The nanobody in this run covered a mostly helical face of Pcc1, annotated as a transcription factor, from a Candidatus Aenigmatarchaeota archaeon. That surface mixes exposed hydrophobic side chains with small polar ones and a few charges, and the binder met it with both its CDR loops and its framework.

Target sequence: MHEATLILKCSRPELVKQSLEPDIKNDETVETVLNVKNDVLEIVIKSKKLNYLKAVINSYISTVNMLEEVDKIG

Starting nanobody: QVQLQESGGGLVEAGGSLRLSCLGSGLISSFDVVGWFRQAPGKEREFVASIFSIGGGTNYADSVKGRFTISRDNAKNTVYLQMSSLKPEDTAVYYCAGASADGSAVWGQGTQVTVSS

Backbone model:
């Protein structure tokens, strides 16, 4: 089991957490936990396969960037 | 760069269903994530749902959990948003967006969904 912890500074971390909360019942290869501490979003990702871990890390980073872009627009 | 086109919007009665489609001009799987956003008049654009390219992980805004389902059909190069139990509050322009490792998002032009009571 491989594990990564992402520490992301976000302008609205509670809103980002609500948007990113995993709802995956059929995918047991990836486990994710989100925590908010002050203005920091912590994402803990566990996977049996390292390539999956890498892909999921990139996906969360891309999603946070997308959500931050929406916040700047509006 | 891949362009995105939404379709499937329209007028529907409360409690009804619609399926939105997001078609890419190139491979939509080249994005790390594809998501749906919506914007009602006078309001901020807000996150609705997203799907990861690898692993297929999905995320939903609390306001749509249990009612909306995002999915992908790679053979049709399309991401779908199945909307059920629609409420007047779901009335908005719905946008498809894709993002990759460079952090820049690509946005579609939007499709109007109107839920009447």
């Amino acid at each position: 089991m491989h594990e990564a912890t992402l520490i992301l500074k976000c302008s609205r971390p509670e809103l980002v957490k609500q948007s990113l909360e995993p709802d995956i019942k059929n995918d047991e290869t990836v486990e994710t936990v989100l925590n908010v501490k002050n203005d920091v979003l912590e994402i803990v990702i566990k996977s049996k396969k390292l390539n999956y871990l890498k892909a999921v890390i990139n996906s969360y980073i891309s999603t946070v960037n997308m959500l931050e872009e929406v916040d700047k627009i509006g | 760069q891949v362009q995105l086109q939404e379709s499937g919007g329209g007028l529907v009665e409360a409690g009804g269903s619609l399926r939105l489609s997001c078609l890419g001009s190139g491979l939509i799987s080249s994005f790390d994530v594809v998501g749906w956003f919506r914007q009602a008049p006078g309001k901020e654009r807000e996150f609705v749902a997203s799907i990861f390219s690898i692993g297929g992980g999905t995320n939903y805004a609390d306001s749509v959990k249990g009612r909306f389902t995002i999915s992908r059909d790679n053979a049709k190069n399309t991401v779908y948003l199945q909307m059920s139990s629609l409420k007047p509050e779901d009335t908005a322009v719905y946008y498809c967006a894709g993002a990759s490792a460079d952090g820049s998002a690509v946005w579609g032009q939007g499709t109007q969904v109107t839920v009447s009571s």

All structures were modelled, and every gain, loss or preservation of binding was judged by computation rather than measured. Residues are numbered sequentially along each chain, not by an antibody scheme. Each candidate was built on the best design so far, the working design, and compared with it.

## Candidate 1: F52L and A99S

With F52L and A99S, the binder's predicted affinity stayed about where it was. In CDR2, F52 had rested against target S59 and Y60, while the smaller leucine reached only S59. In CDR3, serine kept alanine's contacts with target S62 and M66 and added hydrogen bonds to the S62 backbone and N65. A loss and a gain may have cancelled. Neither substitution was kept.

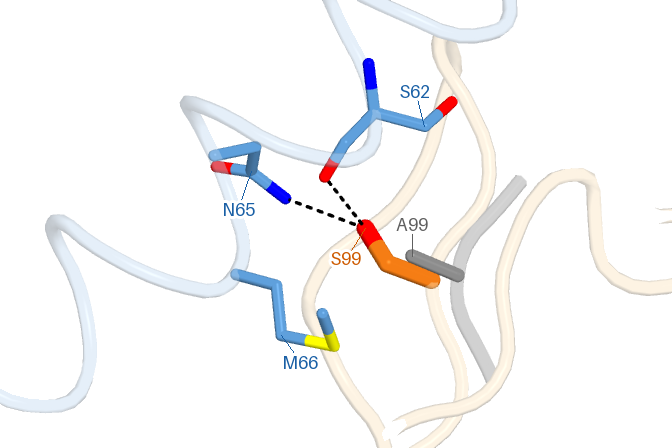
A99S beside target S62, N65 and M66, with the old side chain in gray, the new one in orange and target residues in blue. Throughout, dashed lines are the polar contacts of just the one model drawn; the text goes by what most predictions agree on, which may be fewer bonds.

## Candidate 2: G55I and A105V

The double mutant G55I and A105V showed enhanced binding in the prediction. G55 in CDR2 had no lasting contact, whereas isoleucine met target V56. In CDR3, A105 had only grazed target M66 and E69; valine settled against both and against N65. Either larger hydrophobic side chain could have helped by filling space, so the credit cannot be divided. Both entered the working design.

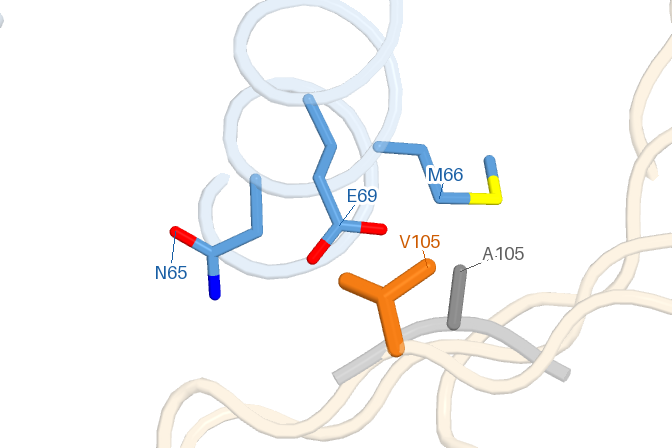
A105V with target N65, M66 and E69.

## Candidate 3: N59Y

For N59Y, the predicted outcome was a gain of affinity. This CDR2 asparagine had touched only target L20. Tyrosine spread across target L20, E21, P22 and Y60, and also hydrogen-bonded to that Y60. A broad ring probably covered this partly hydrophobic patch better than a short amide could. The substitution was carried forward.

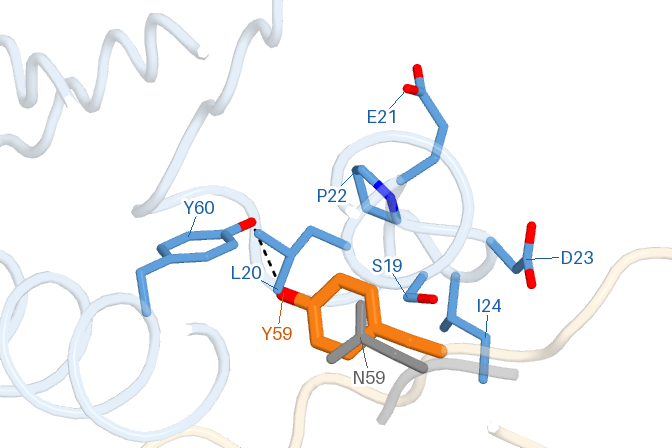
N59Y near target L20, E21, P22 and Y60.

## Candidate 4: F52Y

In the presence of F52Y, modelled binding appeared diminished. The added hydroxyl formed a hydrogen bond to target T63, but the ring lost target Y60 while keeping S59. Binder Y59 also lost its hydrogen bond to target Y60. Accommodating the hydroxyl may have shifted the ring and disturbed its neighbours. The working design kept F52.

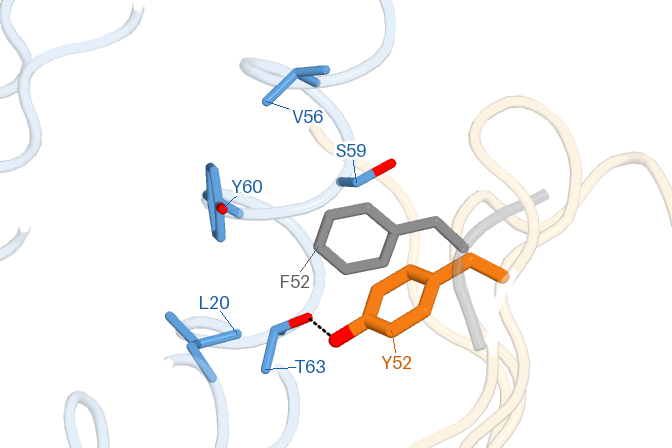
F52Y among target S59, Y60 and T63.

## Candidate 5: S104T

With S104T, predicted affinity rose. Neither serine nor threonine at this CDR3 position made steady contact with the target, so the contacts do not explain the gain. A branched side chain might steady the loop, but that is conjecture. T104 was retained.

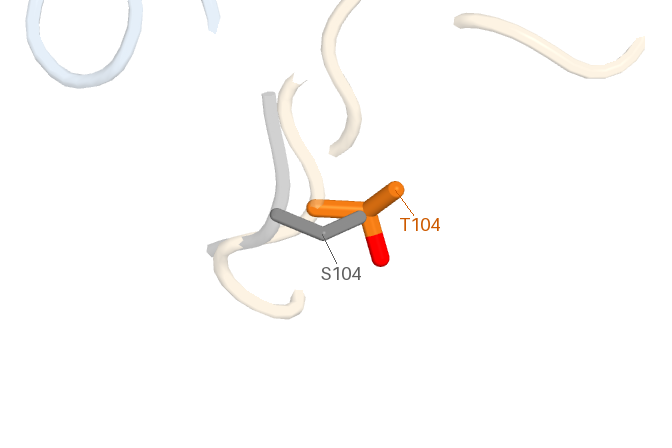
S104T, with no target residue close enough to be drawn.

## Candidate 6: V33I

The V33I mutant was predicted to bind far more weakly. V33 in CDR1 sat against target S62 and M66, and isoleucine added T63. Meanwhile, binder D32 lost a backbone hydrogen bond to target S59, E44 lost its salt bridge to target R12, and F47 left target S19. One extra carbon may have been enough to unseat a close fit. Valine stayed.

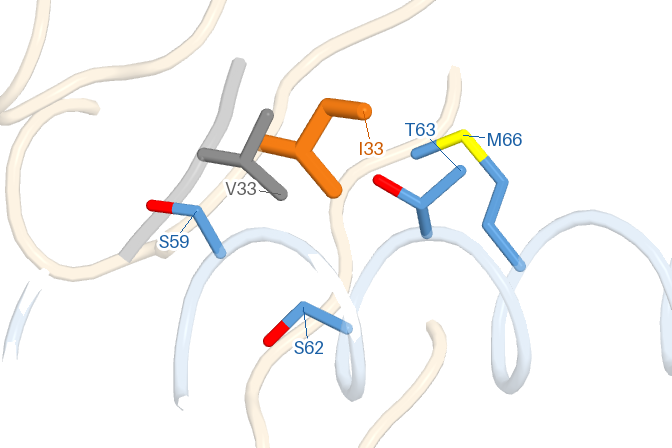
V33I against target S62, T63 and M66.

## Candidate 7: S100R

The predicted result of S100R was a gain of affinity. This CDR3 residue hydrogen-bonded to target S62 and N65 through its backbone both before and after, and the arginine side chain found no partner. A salt bridge appeared elsewhere, between binder E44 and target K72, but the local contacts leave the gain unexplained. R100 joined the working design.

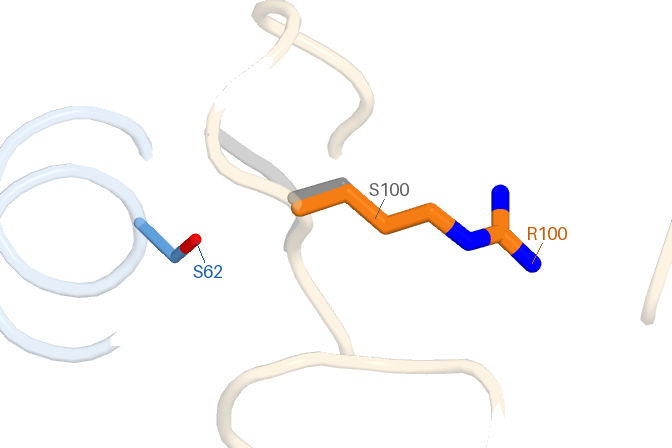
S100R beside target S62.

## Candidate 8: V33N

In the presence of V33N, computed binding appeared greatly diminished. Asparagine kept target M66 and hydrogen-bonded to T63, but gave up valine's contact with S62. Neighbouring binder D32 lost its hydrogen bond to S62 as well. Since a polar replacement fared as poorly as a larger hydrophobic one, the site seemed to need both valine's shape and its nonpolar character. V33N was dropped.

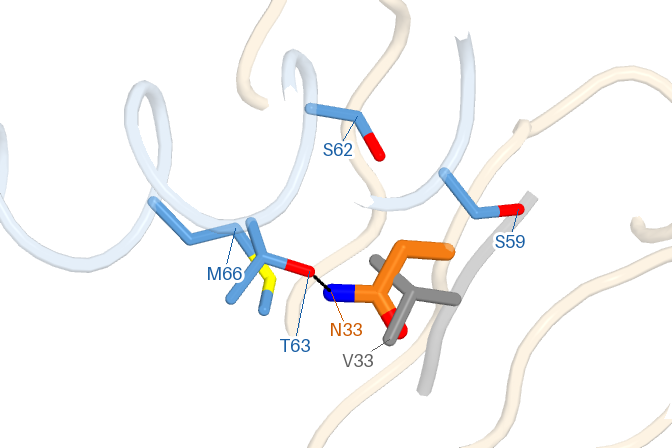
V33N with target S62, T63 and M66.

## Candidate 9: A99E

With A99E, predicted affinity fell sharply. Alanine had nestled against target S62 and M66, and the glutamate variant could not be placed reliably on the target, so its contacts are unknown. A long, charged side chain would plausibly be crowded and poorly solvated there, whereas the small, neutral serine had been accommodated in candidate 1. A99 remained.

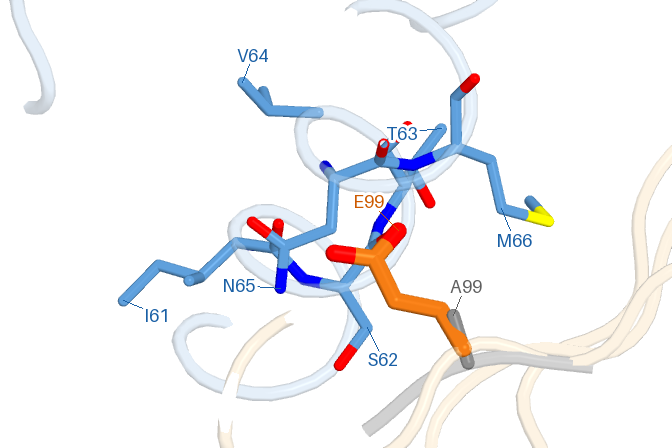
A99E laid onto the earlier design's pose, near target S62, N65 and M66.

## Candidate 10: I55D

The I55D mutant showed enhanced binding in the model. Isoleucine had by now been lying against target V30, Y52 and V56. Aspartate touched only target Y52, but also hydrogen-bonded to it, while binder F52 now reached target V56. A carboxylate is a good partner for a tyrosine hydroxyl, and that pairing may have been worth more than the hydrophobic contacts it replaced. D55 was adopted.

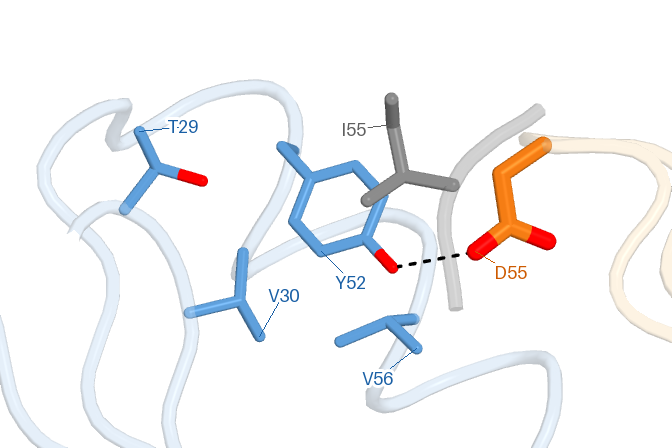
I55D near target V30, Y52 and V56.

## Candidate 11: Y59N

For the reversion Y59N, the prediction was a large loss of affinity. Tyrosine in the working design lay against target L20 and D23, and asparagine touched the same residues. Binder F52, however, lost target V56. The ring probably supplied more buried surface and helped hold CDR2 in place, consistent with candidate 3. Y59 was kept.

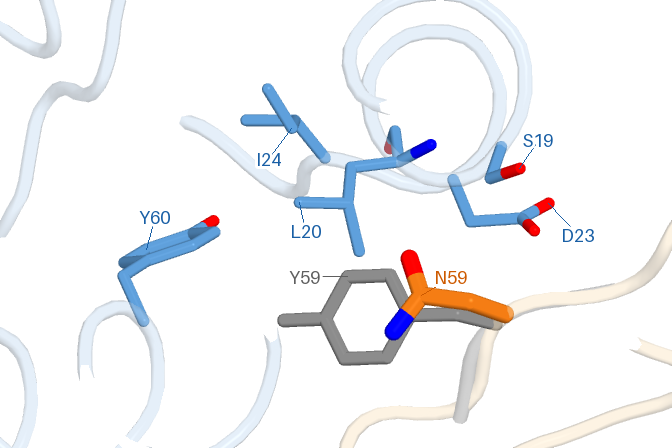
Y59N beside target L20 and D23.

## Candidate 12: F52Y

In the presence of F52Y, tried again on the newer working design, predicted binding appeared much weaker. Tyrosine again hydrogen-bonded to target T63, but kept only S59 from phenylalanine's contacts with target V56, S59 and Y60. Binder Y60 and K65 also lost their backbone hydrogen bond and salt bridge, respectively, to target D23. The new polar bond apparently could not repay the lost nonpolar contact, and F52 stayed.

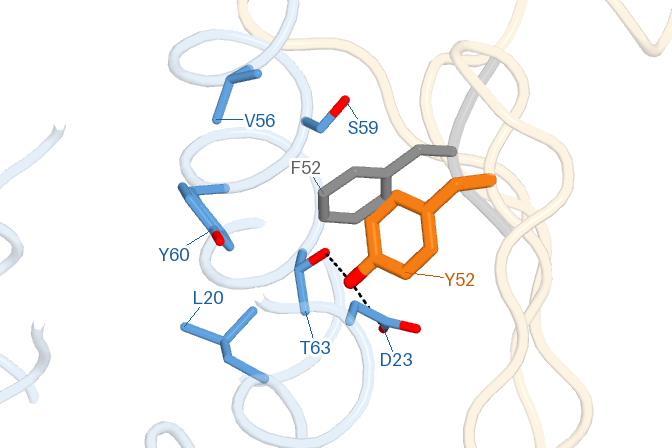
F52Y with target D23, V56, S59, Y60 and T63.

## Candidate 13: F52Y and A101L

With F52Y and A101L together, predicted affinity dropped steeply, and no dependable binding arrangement emerged. A101 in CDR3 had lain against target N58 and I61, with its backbone hydrogen-bonded to S62. Leucine may have crowded that spot, but it was never tested alone, and F52Y was already costly by itself. Both were discarded.

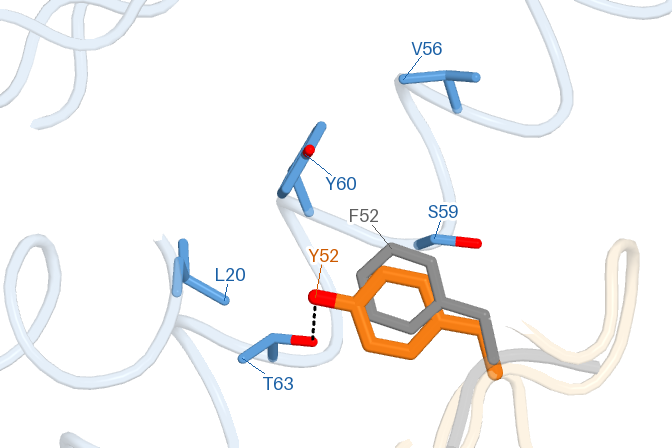
F52Y near target V56, S59, Y60 and T63.

## Candidate 14: D55G and Y59N

The mutant combining D55G and Y59N had greatly diminished predicted binding. Glycine lost aspartate's hydrogen bond to target Y52 and only brushed that residue. Asparagine touched target S19 and L20 in place of L20 and D23, and binder F52 again left target V56. Y59N alone had caused a large loss, so the cost of D55G could not be separated. Neither was kept.

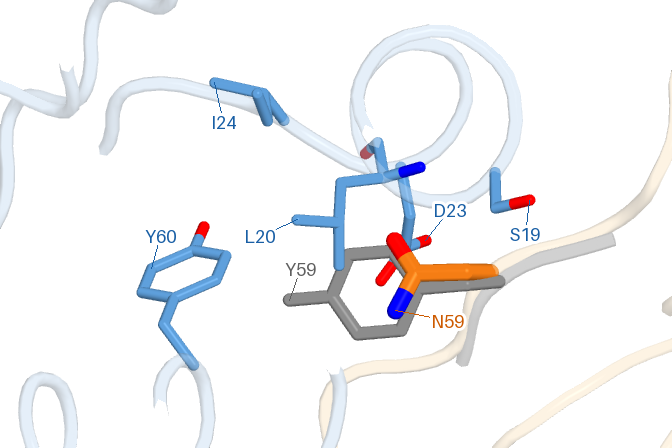
Y59N near target S19, L20 and D23.

## Candidate 15: G35H

The computed outcome for G35H was a large loss of affinity. This CDR1 glycine had only skimmed target M66, and the histidine variant gave no trustworthy model of the complex. What looked like room to fill may have been space that the methionine needed, with none left for a ring. The working design kept G35.

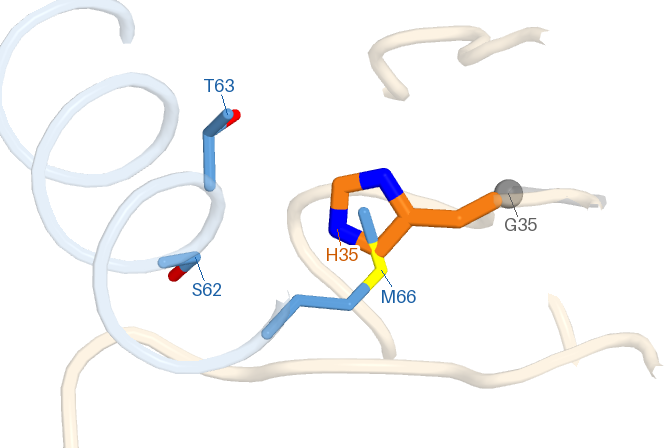
G35H laid onto the earlier design's pose, facing target S62, T63 and M66.

## Candidate 16: V33M

In the presence of V33M, modelled binding appeared strongly diminished. Like isoleucine, methionine added target T63 to valine's contacts with S62 and M66. In CDR2, though, F52 lost target V56, D55 stopped resting against target Y52, and Y59 left target D23. Even a flexible hydrophobic chain seemed too much for this position, perhaps because it displaced the adjacent loop. V33 remained.

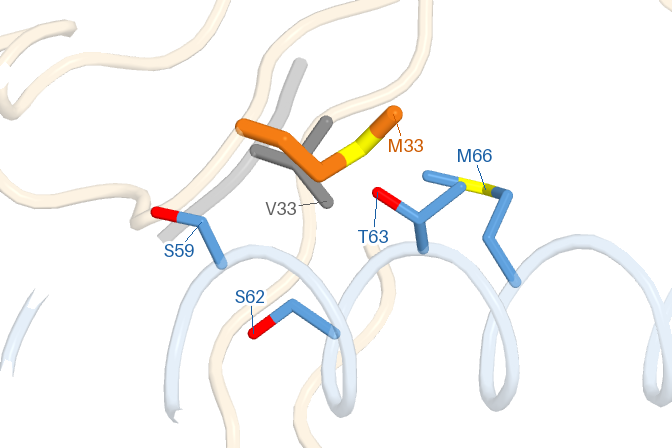
V33M against target S62, T63 and M66.

## Candidate 17: G103R

With G103R, predicted affinity fell. Glycine and arginine alike made only glancing contact with target N65, so the contacts offer no explanation. Glycine permits backbone angles that other residues resist, and CDR3 may have relied on that freedom. The substitution was not kept.

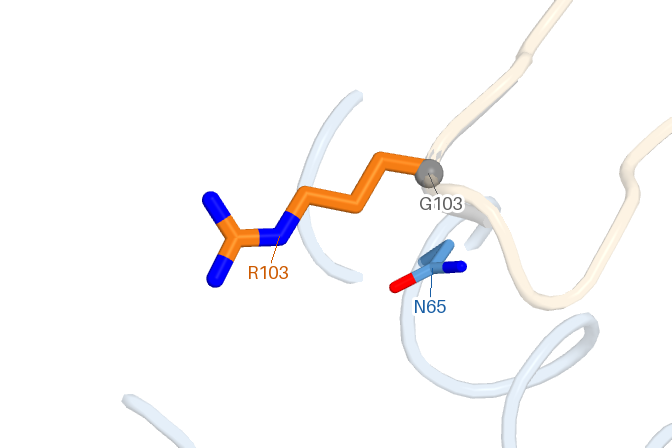
G103R near target N65.

## Candidate 18: Y59F

The Y59F mutant roughly preserved predicted binding. Phenylalanine lay against target L20 and D23 just as tyrosine had. Set beside the loss with asparagine, this suggested that the aromatic ring mattered and the hydroxyl was dispensable. With no clear gain, the working design kept tyrosine.

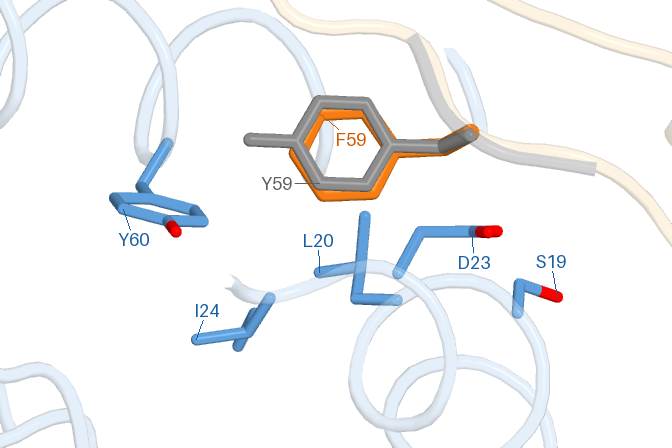
Y59F beside target L20 and D23.

## Candidate 19: F52L

For F52L alone, the predicted outcome was a large loss of affinity. Leucine held target S59 but lost V56 and Y60, and binder Y59, Y60 and K65 all lost their contacts with target D23. The same substitution had been tolerated in candidate 1, where A99S may have compensated or the earlier interface may have depended less on the ring. F52 was retained.

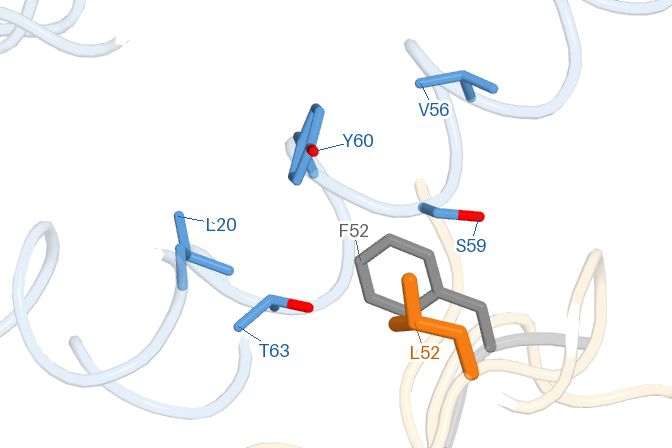
F52L with target V56, S59 and Y60.

## The final design

The best design overall was candidate 10, carrying G55D, N59Y, S100R, S104T and A105V relative to the start. It was predicted to bind far better than the starting nanobody, and its interface was modelled with confidence.

Final sequence: QVQLQESGGGLVEAGGSLRLSCLGSGLISSFDVVGWFRQAPGKEREFVASIFSIDGGTYYADSVKGRFTISRDNAKNTVYLQMSSLKPEDTAVYYCAGARADGTVVWGQGTQVTVSS

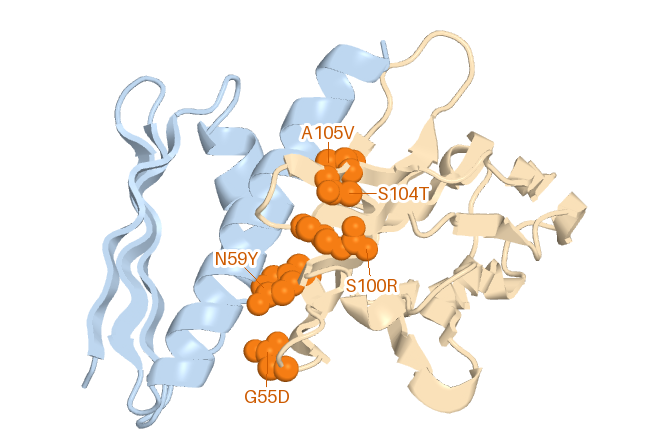
The final complex, with the target in pale blue, the binder in pale orange and the side chains that differ from the start as orange spheres.

## What this target wants

Around target S62 and M66, the predictions favored a close fit with small binder residues: valine at 33, glycine at 35 and alanine, or possibly serine, at 99. Binder D32 and the backbones of R100 and A101 supplied hydrogen bonds to target S62. Framework F37, F47 and W107 covered the hydrophobic stretch formed by target M66, L67, V70 and I73, although they were never varied.

In CDR2, the predictions favored phenylalanine at 52 against target V56, S59 and Y60, an aromatic ring at 59 over target L20 and D23, and aspartate at 55 facing target Y52. In CDR3, they favored R100 and T104 for reasons the contacts did not reveal, while V105 was supported only as part of a pair.

The changes to avoid, by these predictions, were larger or polar residues at 33, bulk at 35, glutamate at 99, arginine at 103, asparagine at 59, and tyrosine or a lone leucine substitution at 52. A new hydrogen bond to target T63 never made up for the changes that came with it.